Biochemist: The target is large ribosomal subunit protein uL14 from Candidatus Nasuia deltocephalinicola: MIQCGTLLNVGDNSGAKLVSCIKILGCSKKRYGFIGDTIKISVKKSLYSNKIRKGEIFNAVIIRTLYRFKREDGTIINFNDNSVVLFNNKKDLLFTRIFGPVLKELKWNFIIGQKLHNFSYFII

The starting design is a 68-residue minibinder: SPPPRQWRVRLLRVGNGYEMRIYNPKGHLVLILDVTSYRIEDDRLYITPQQGNELIFRKEGNKLRLIN

Co-folded model of the target and the binder:
Amino acid sequence: MIQCGTLLNVGDNSGAKLVSCIKILGCSKKRYGFIGDTIKISVKKSLYSNKIRKGEIFNAVIIRTLYRFKREDGTIINFNDNSVVLFNNKKDLLFTRIFGPVLKELKWNFIIGQKLHNFSYFII
Amino acid sequence: SPPPRQWRVRLLRVGNGYEMRIYNPKGHLVLILDVTSYRIEDDRLYITPQQGNELIFRKEGNKLRLIN
């Protein structure tokens, strides 16, 4: 389950590698984040490339969780990590590619949207 | 030439069915799906999950895409 303090991998090519959840957005008193939710994150580890620095705060969409995902048709999908993709306060995406498997349901996410197909290598 | 870095799909027999495991190009396990049966036909992988509708994947270069 994703909550404040949870460490997550970055599943995009933004330059960040590891982030921590500092706030779960969307509802007052929301305790847990699920795939498709937006969270605020703090960068804990990044590439040397200087575009994204340790300690910077961004918004992120949760794309994978260790918690089981149950699809409407009953399919149960288990991921082996917690991952996010990053965007800024202006809702600009900080990436051009998403690494690893993503759910087809993310095409309905307001931030990722129809461009899911363009970004992703593996859609399940 | 060296083999290209690719996503790998393994189907391991587990009880009466299979466990589909997806590995990233670095060899890390990233996804597990419980599967009743599967078949491969040309460039398509047909997966019958333990629960839910059939999944049909197609390899498109270095991408693996759900097409249904």

Structural biologist: Every structure and outcome here is a computed prediction, unconfirmed by experiment.

Biochemist: What does W7S+L31T do to the binder?

Structural biologist: It scores far below the starting design, our incumbent, and cannot be placed reliably. Originally, loop residue W7 rests on target G100, P101 and F122, while L31 in strand 3 meets target I77, F79, P101 and I124. Small polar replacements probably cover this nonpolar surface poorly, though their effects cannot be separated.

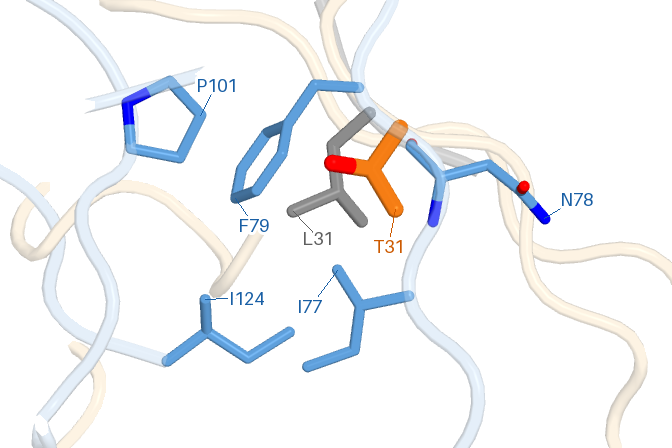
L31T is overlaid on the earlier pose near target I77, F79, P101 and I124, with the old side chain gray, the new orange and target residues blue. Dashes in these pictures mark polar contacts in a single prediction; the discussion ignores those that don't recur across predictions.

Biochemist: How does G52R fare?

Structural biologist: Computed binding goes down sharply. The binder's loop glycine forms a backbone hydrogen bond with target D73, whereas the variant's placement is uncertain. Arginine might seem a good partner for aspartate, but this loop may need a shape that glycine adopts more easily.

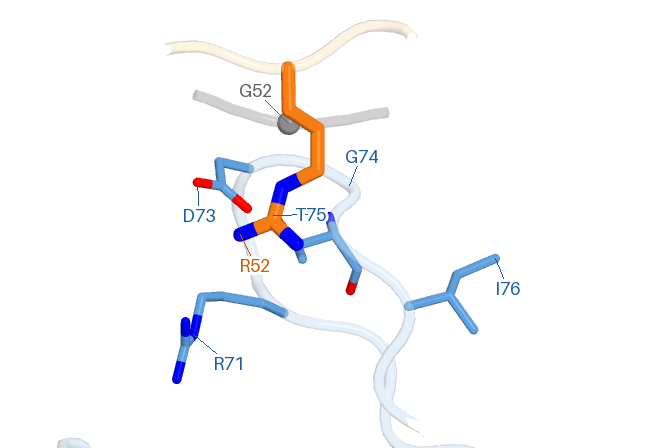
G52R is overlaid on the earlier pose near target R71, D73 and T75.

Biochemist: And L55F+R65M+L66I?

Structural biologist: It ranks far worse, with no dependable pose. In the incumbent, L55 grazes target R71, and R65 hydrogen-bonds to target H117 and S120. Binder L66 lies against target K104 and I124 and pairs with the I123 backbone. Losing arginine's hydrogen bond donors or adding isoleucine's branch could disturb strand 6, but neither is isolated.

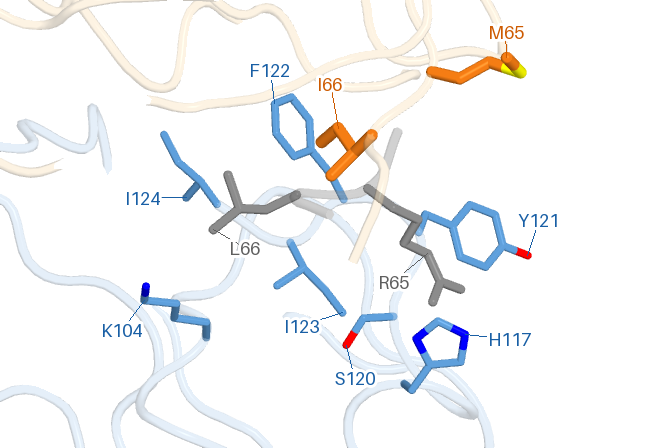
R65M+L66I is overlaid on the earlier pose near target K104, H117, S120 and I124.

Biochemist: What about R5D?

Structural biologist: It ranks about level and is not kept. Neither residue at this loop position holds a steady target contact, which may explain why reversing the charge matters little. Binder W7 loses its contact with target F122 at no evident cost.

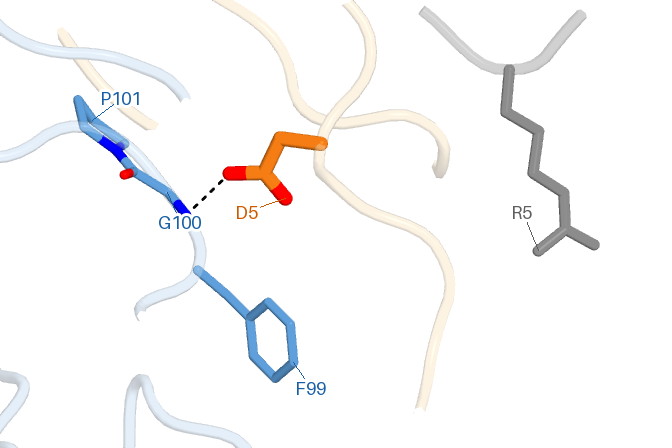
R5D appears near target F99, G100 and P101, with the old binder overlaid on the new pose.

Biochemist: What comes of W7Q+N53R?

Structural biologist: The pair comes out behind in the prediction, and its contacts are uncertain. Glutamine removes the broad ring that covers target P101 and F122, while arginine lengthens a loop residue lying against target D73. Either could be responsible.

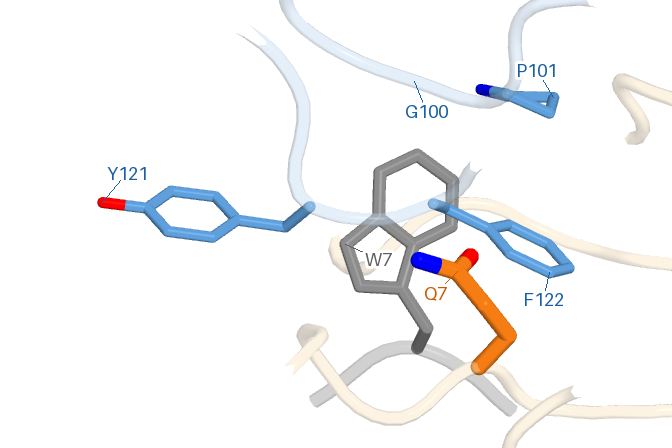
W7Q is shown with target G100, P101, Y121 and F122.

Biochemist: What happens with N53D?

Structural biologist: It scores far below the incumbent. Binder N53 touches target D73 and hydrogen-bonds to it through its backbone; the variant has no trustworthy pose. Aspartate is about the same size as asparagine, so repulsion between neighboring negative charges plausibly contributes.

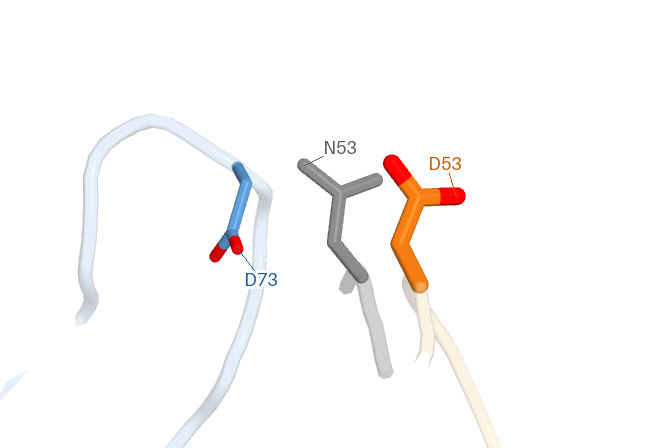
N53D is overlaid on the earlier pose beside target D73.

Biochemist: And the same substitution elsewhere, N62D?

Structural biologist: Computed binding is essentially unchanged, so the incumbent stays. Binder N62 only brushes target Y121 from a loop. Aspartate settles more fully against that ring, but the added contact brings no clear benefit.

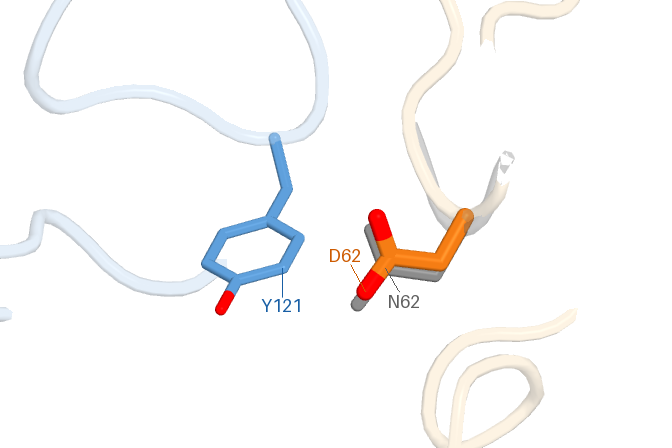
N62D is shown beside target Y121.

Biochemist: How does the round with N53K+F57W+L64V go?

Structural biologist: It comes out far behind, without a reliable placement. Besides altering the loop at target D73, it enlarges binder F57, which meets target F122 and I124 from strand 5. It also shortens binder L64, which touches target F122 and pairs with the backbone of Y121 and I123. The fit may depend on shape as well as hydrophobicity, though the lysine could also be at fault.

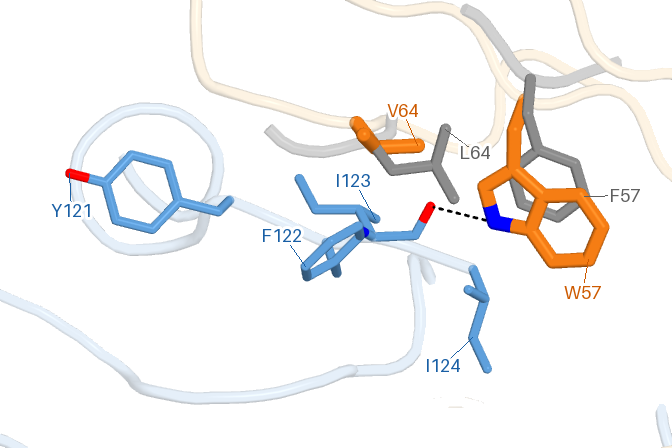
F57W+L64V is shown with target Y121 through I124.

Biochemist: What about I32V+L66K?

Structural biologist: It ranks worse, and its arrangement is unclear. Binder I32 pairs with target N78 through the backbone, which valine could also do. I suspect the lysine, which puts positive charge near target K104 and nonpolar I124, but the pair cannot establish that.

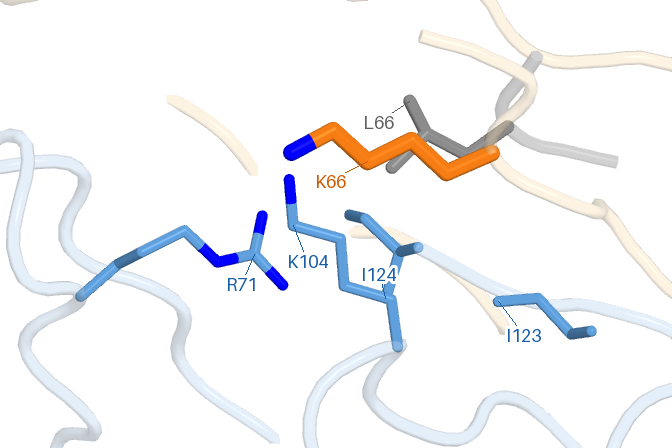
L66K is overlaid on the earlier pose near target R71, K104 and I124.

Biochemist: What does P49L do?

Structural biologist: Computed binding goes down steeply, leaving no convincing pose. Binder P49, in strand 4, sits against target T75. Leucine is also nonpolar, so proline's compact shape or its restraint on the backbone may be what matters.

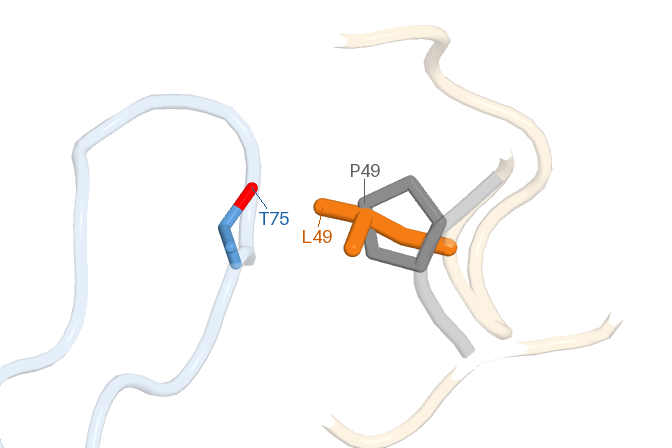
P49L is overlaid on the earlier pose beside target T75.

Biochemist: And nearby, Q51D?

Structural biologist: That scores far below the incumbent. Binder Q51 leans on target G74 and makes a backbone hydrogen bond to T75. The variant's contacts are unresolved, but another acid in the loop facing target D73 may again be repelled.

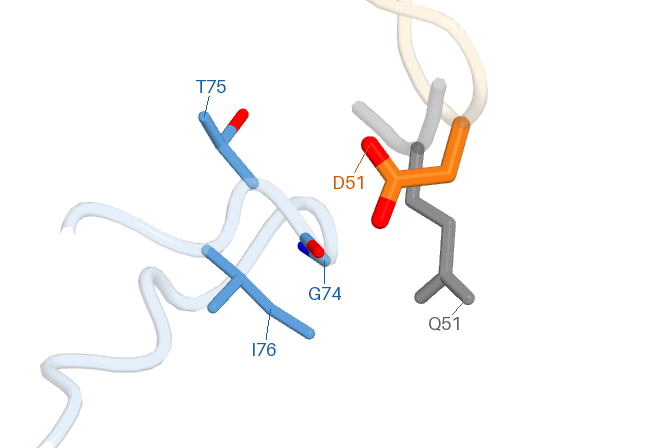
Q51D is overlaid on the earlier pose near target G74, T75 and I76.

Biochemist: Where does F57A+K63R+L64I land?

Structural biologist: Far behind in the prediction, with no settled placement. Alanine removes the ring against target F122 and I124, isoleucine reshapes another contact with F122, and arginine replaces the lysine against target Y121. Lost nonpolar packing is a reasonable guess, though no change is isolated.

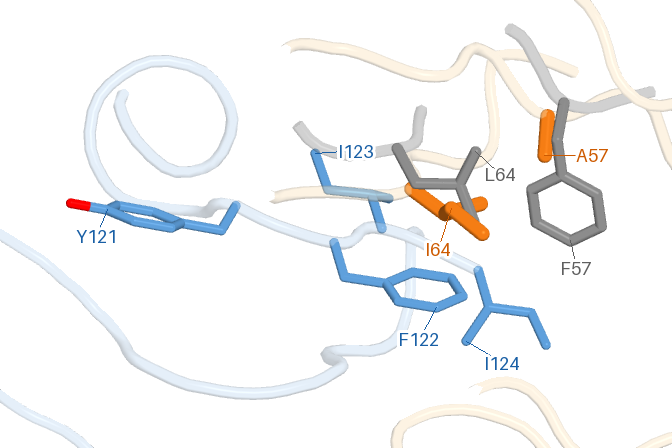
F57A+L64I is overlaid on the earlier pose near target Y121 through I124.

Biochemist: How about I22K?

Structural biologist: It ranks far worse and cannot be positioned with confidence. Binder I22, in strand 2, only skims target F122, so that contact hardly explains the drop. A charge here may disturb the binder's own packing or the nonpolar interface nearby.

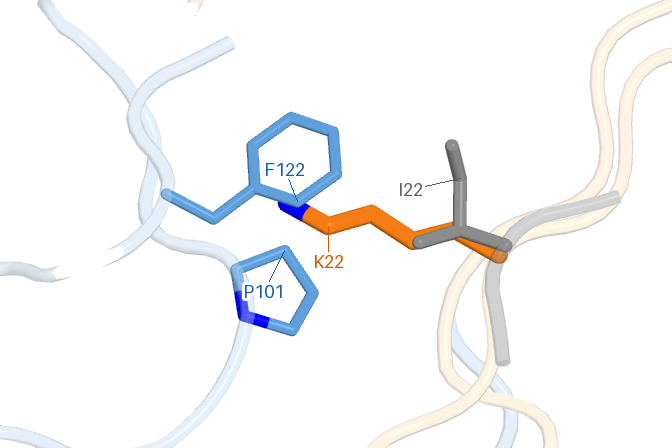
I22K is overlaid on the earlier pose near target P101 and F122.

Biochemist: What happens with V30L?

Structural biologist: Computed binding goes up, and this becomes the incumbent. Like valine, leucine in strand 3 pairs with the backbone of target N80 and touches P101. The partners are the same, so they do not explain the gain, though a larger side chain may fill the space better.

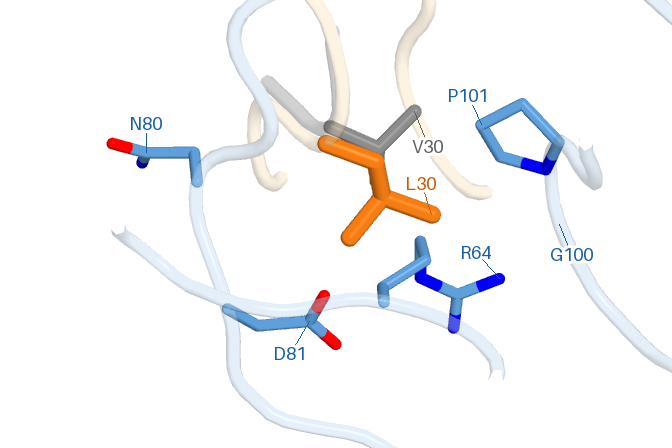
V30L is shown with target R64, N80, D81 and P101.

Biochemist: And N53M?

Structural biologist: It scores below the new incumbent and is dropped. Methionine keeps both the backbone hydrogen bond and the packing with target D73, and binder V9 and I22 gain contact with target F122. The contacts leave the decline unexplained; perhaps a small, neutral, polar residue suits this loop better.

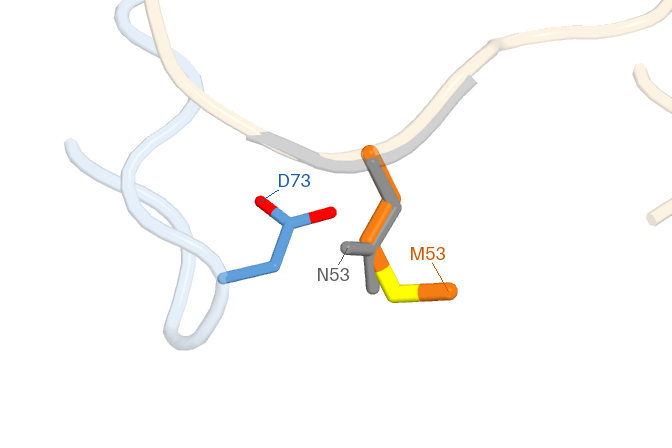
N53M is shown beside target D73.

Biochemist: What does R5D+L30I+K63R give?

Structural biologist: It comes out ahead, and all three changes carry forward. Binder I30 retains target N80 and P101 while also reaching R64 and D81. Binder D5 has no steady partner, and R63 meets target Y121 as lysine does. Elsewhere, binder W7 gains packing with target P101, while binder L29 and R65 lose theirs with target N80 and I123, respectively. Isoleucine's wider contact is a plausible cause, but the credit belongs to the set.

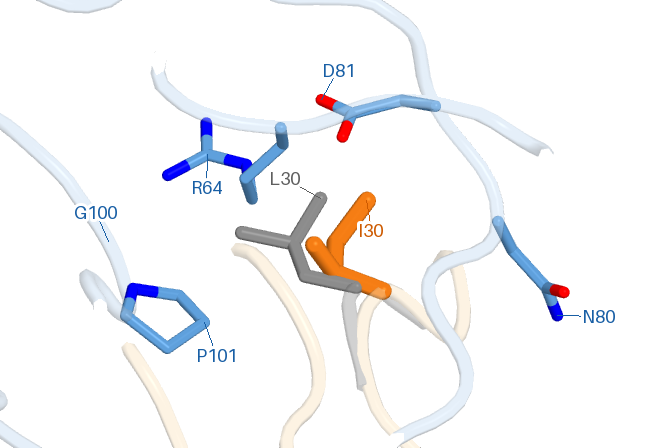
L30I is shown with target R64, N80, D81 and P101.

Biochemist: How does M20V+Q51L+F57Y compare?

Structural biologist: Computed binding goes far down, and the pose becomes uncertain. In the incumbent, M20 grazes target I124, F57 rests against it, and the Q51 backbone bonds to target T75. A hydroxyl at a nonpolar contact, a greasier loop or altered packing in strand 2 could each contribute.

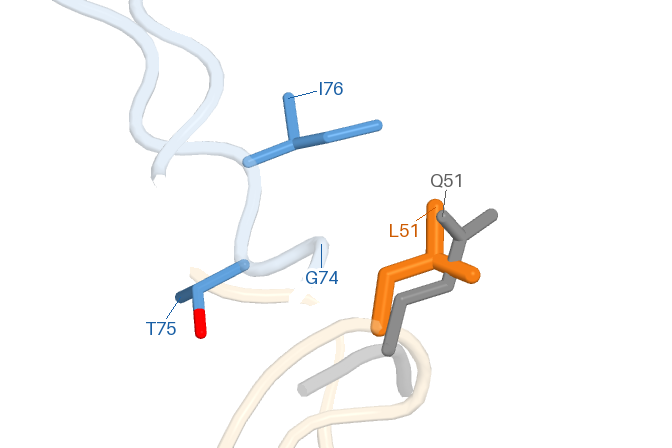
Q51L is overlaid on the earlier pose near target G74, T75 and I76.

Biochemist: What about S1P+I32L?

Structural biologist: It ranks better and becomes the incumbent. Binder position 1 has no steady target contact either way, and L32 keeps the backbone pairing with target N78. Binder R65 regains target I123, while binder Q51 loses its hydrogen bond to target T75. Leucine may seat strand 3 more comfortably, but the contacts do not show which change helps.

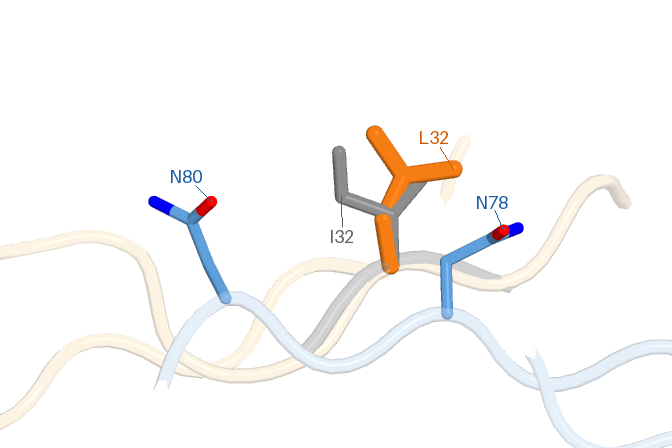
I32L is shown with target N78 and N80.

Biochemist: And W7Y+L32I+N53D?

Structural biologist: It scores far below the incumbent, with no credible placement. Tyrosine shrinks the ring spanning target F99, G100, P101 and F122, and isoleucine returns opposite target N78. N53D, beside target D73, is already strongly unfavorable alone in an earlier round, so this says little about tyrosine itself.

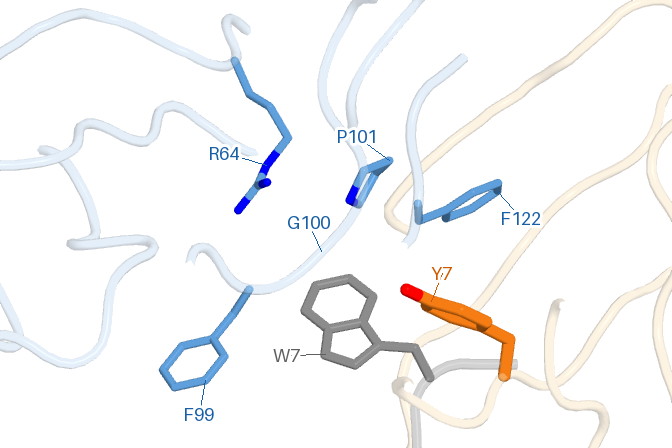
W7Y is shown with target F99, G100, P101 and F122.

Biochemist: Which design is best overall?

Structural biologist: The one carrying S1P+R5D+V30I+I32L+K63R ranks far better than the start and has a confidently predicted interface: PPPPDQWRVRLLRVGNGYEMRIYNPKGHLILLLDVTSYRIEDDRLYITPQQGNELIFRKEGNRLRLIN

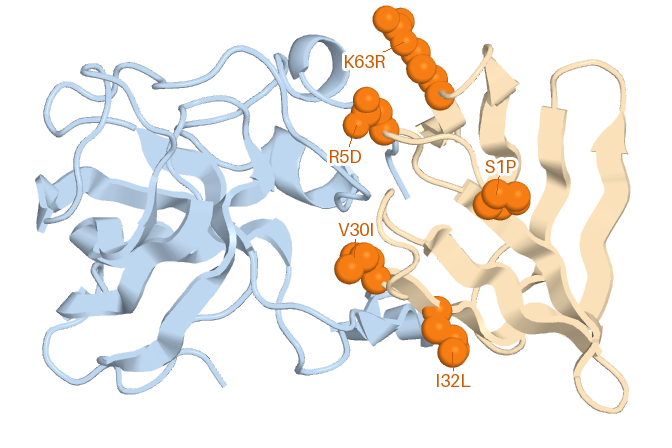
The final complex shows the target in pale blue and the binder in pale orange, with side chains that differ from the start as orange spheres.

Biochemist: What does this target want from a binder?

Structural biologist: The predictions favor backbone pairing along two stretches: binder I30 and L32 with target N80 and N78, and binder L64 and L66 with target Y121 and I123. Around these, binder W7, L31 and F57 supply large nonpolar side chains to the target surface around P101, F122 and I124, and binder R65 hydrogen-bonds to target H117 and S120. Support for keeping W7, L31, F57 and L64 through L66 comes from their contacts and from combined changes only.

At binder position 30, leucine is favored over valine, and isoleucine features in the best combination, as does leucine at 32. Facing target D73 through T75, the predictions favor proline at 49, glycine at 52 and asparagine at 53. They disfavor aspartate at 51 or 53, methionine at 53, leucine at 49, arginine at 52 and lysine at 22, while tolerating a negative charge at the peripheral positions 5 and 62.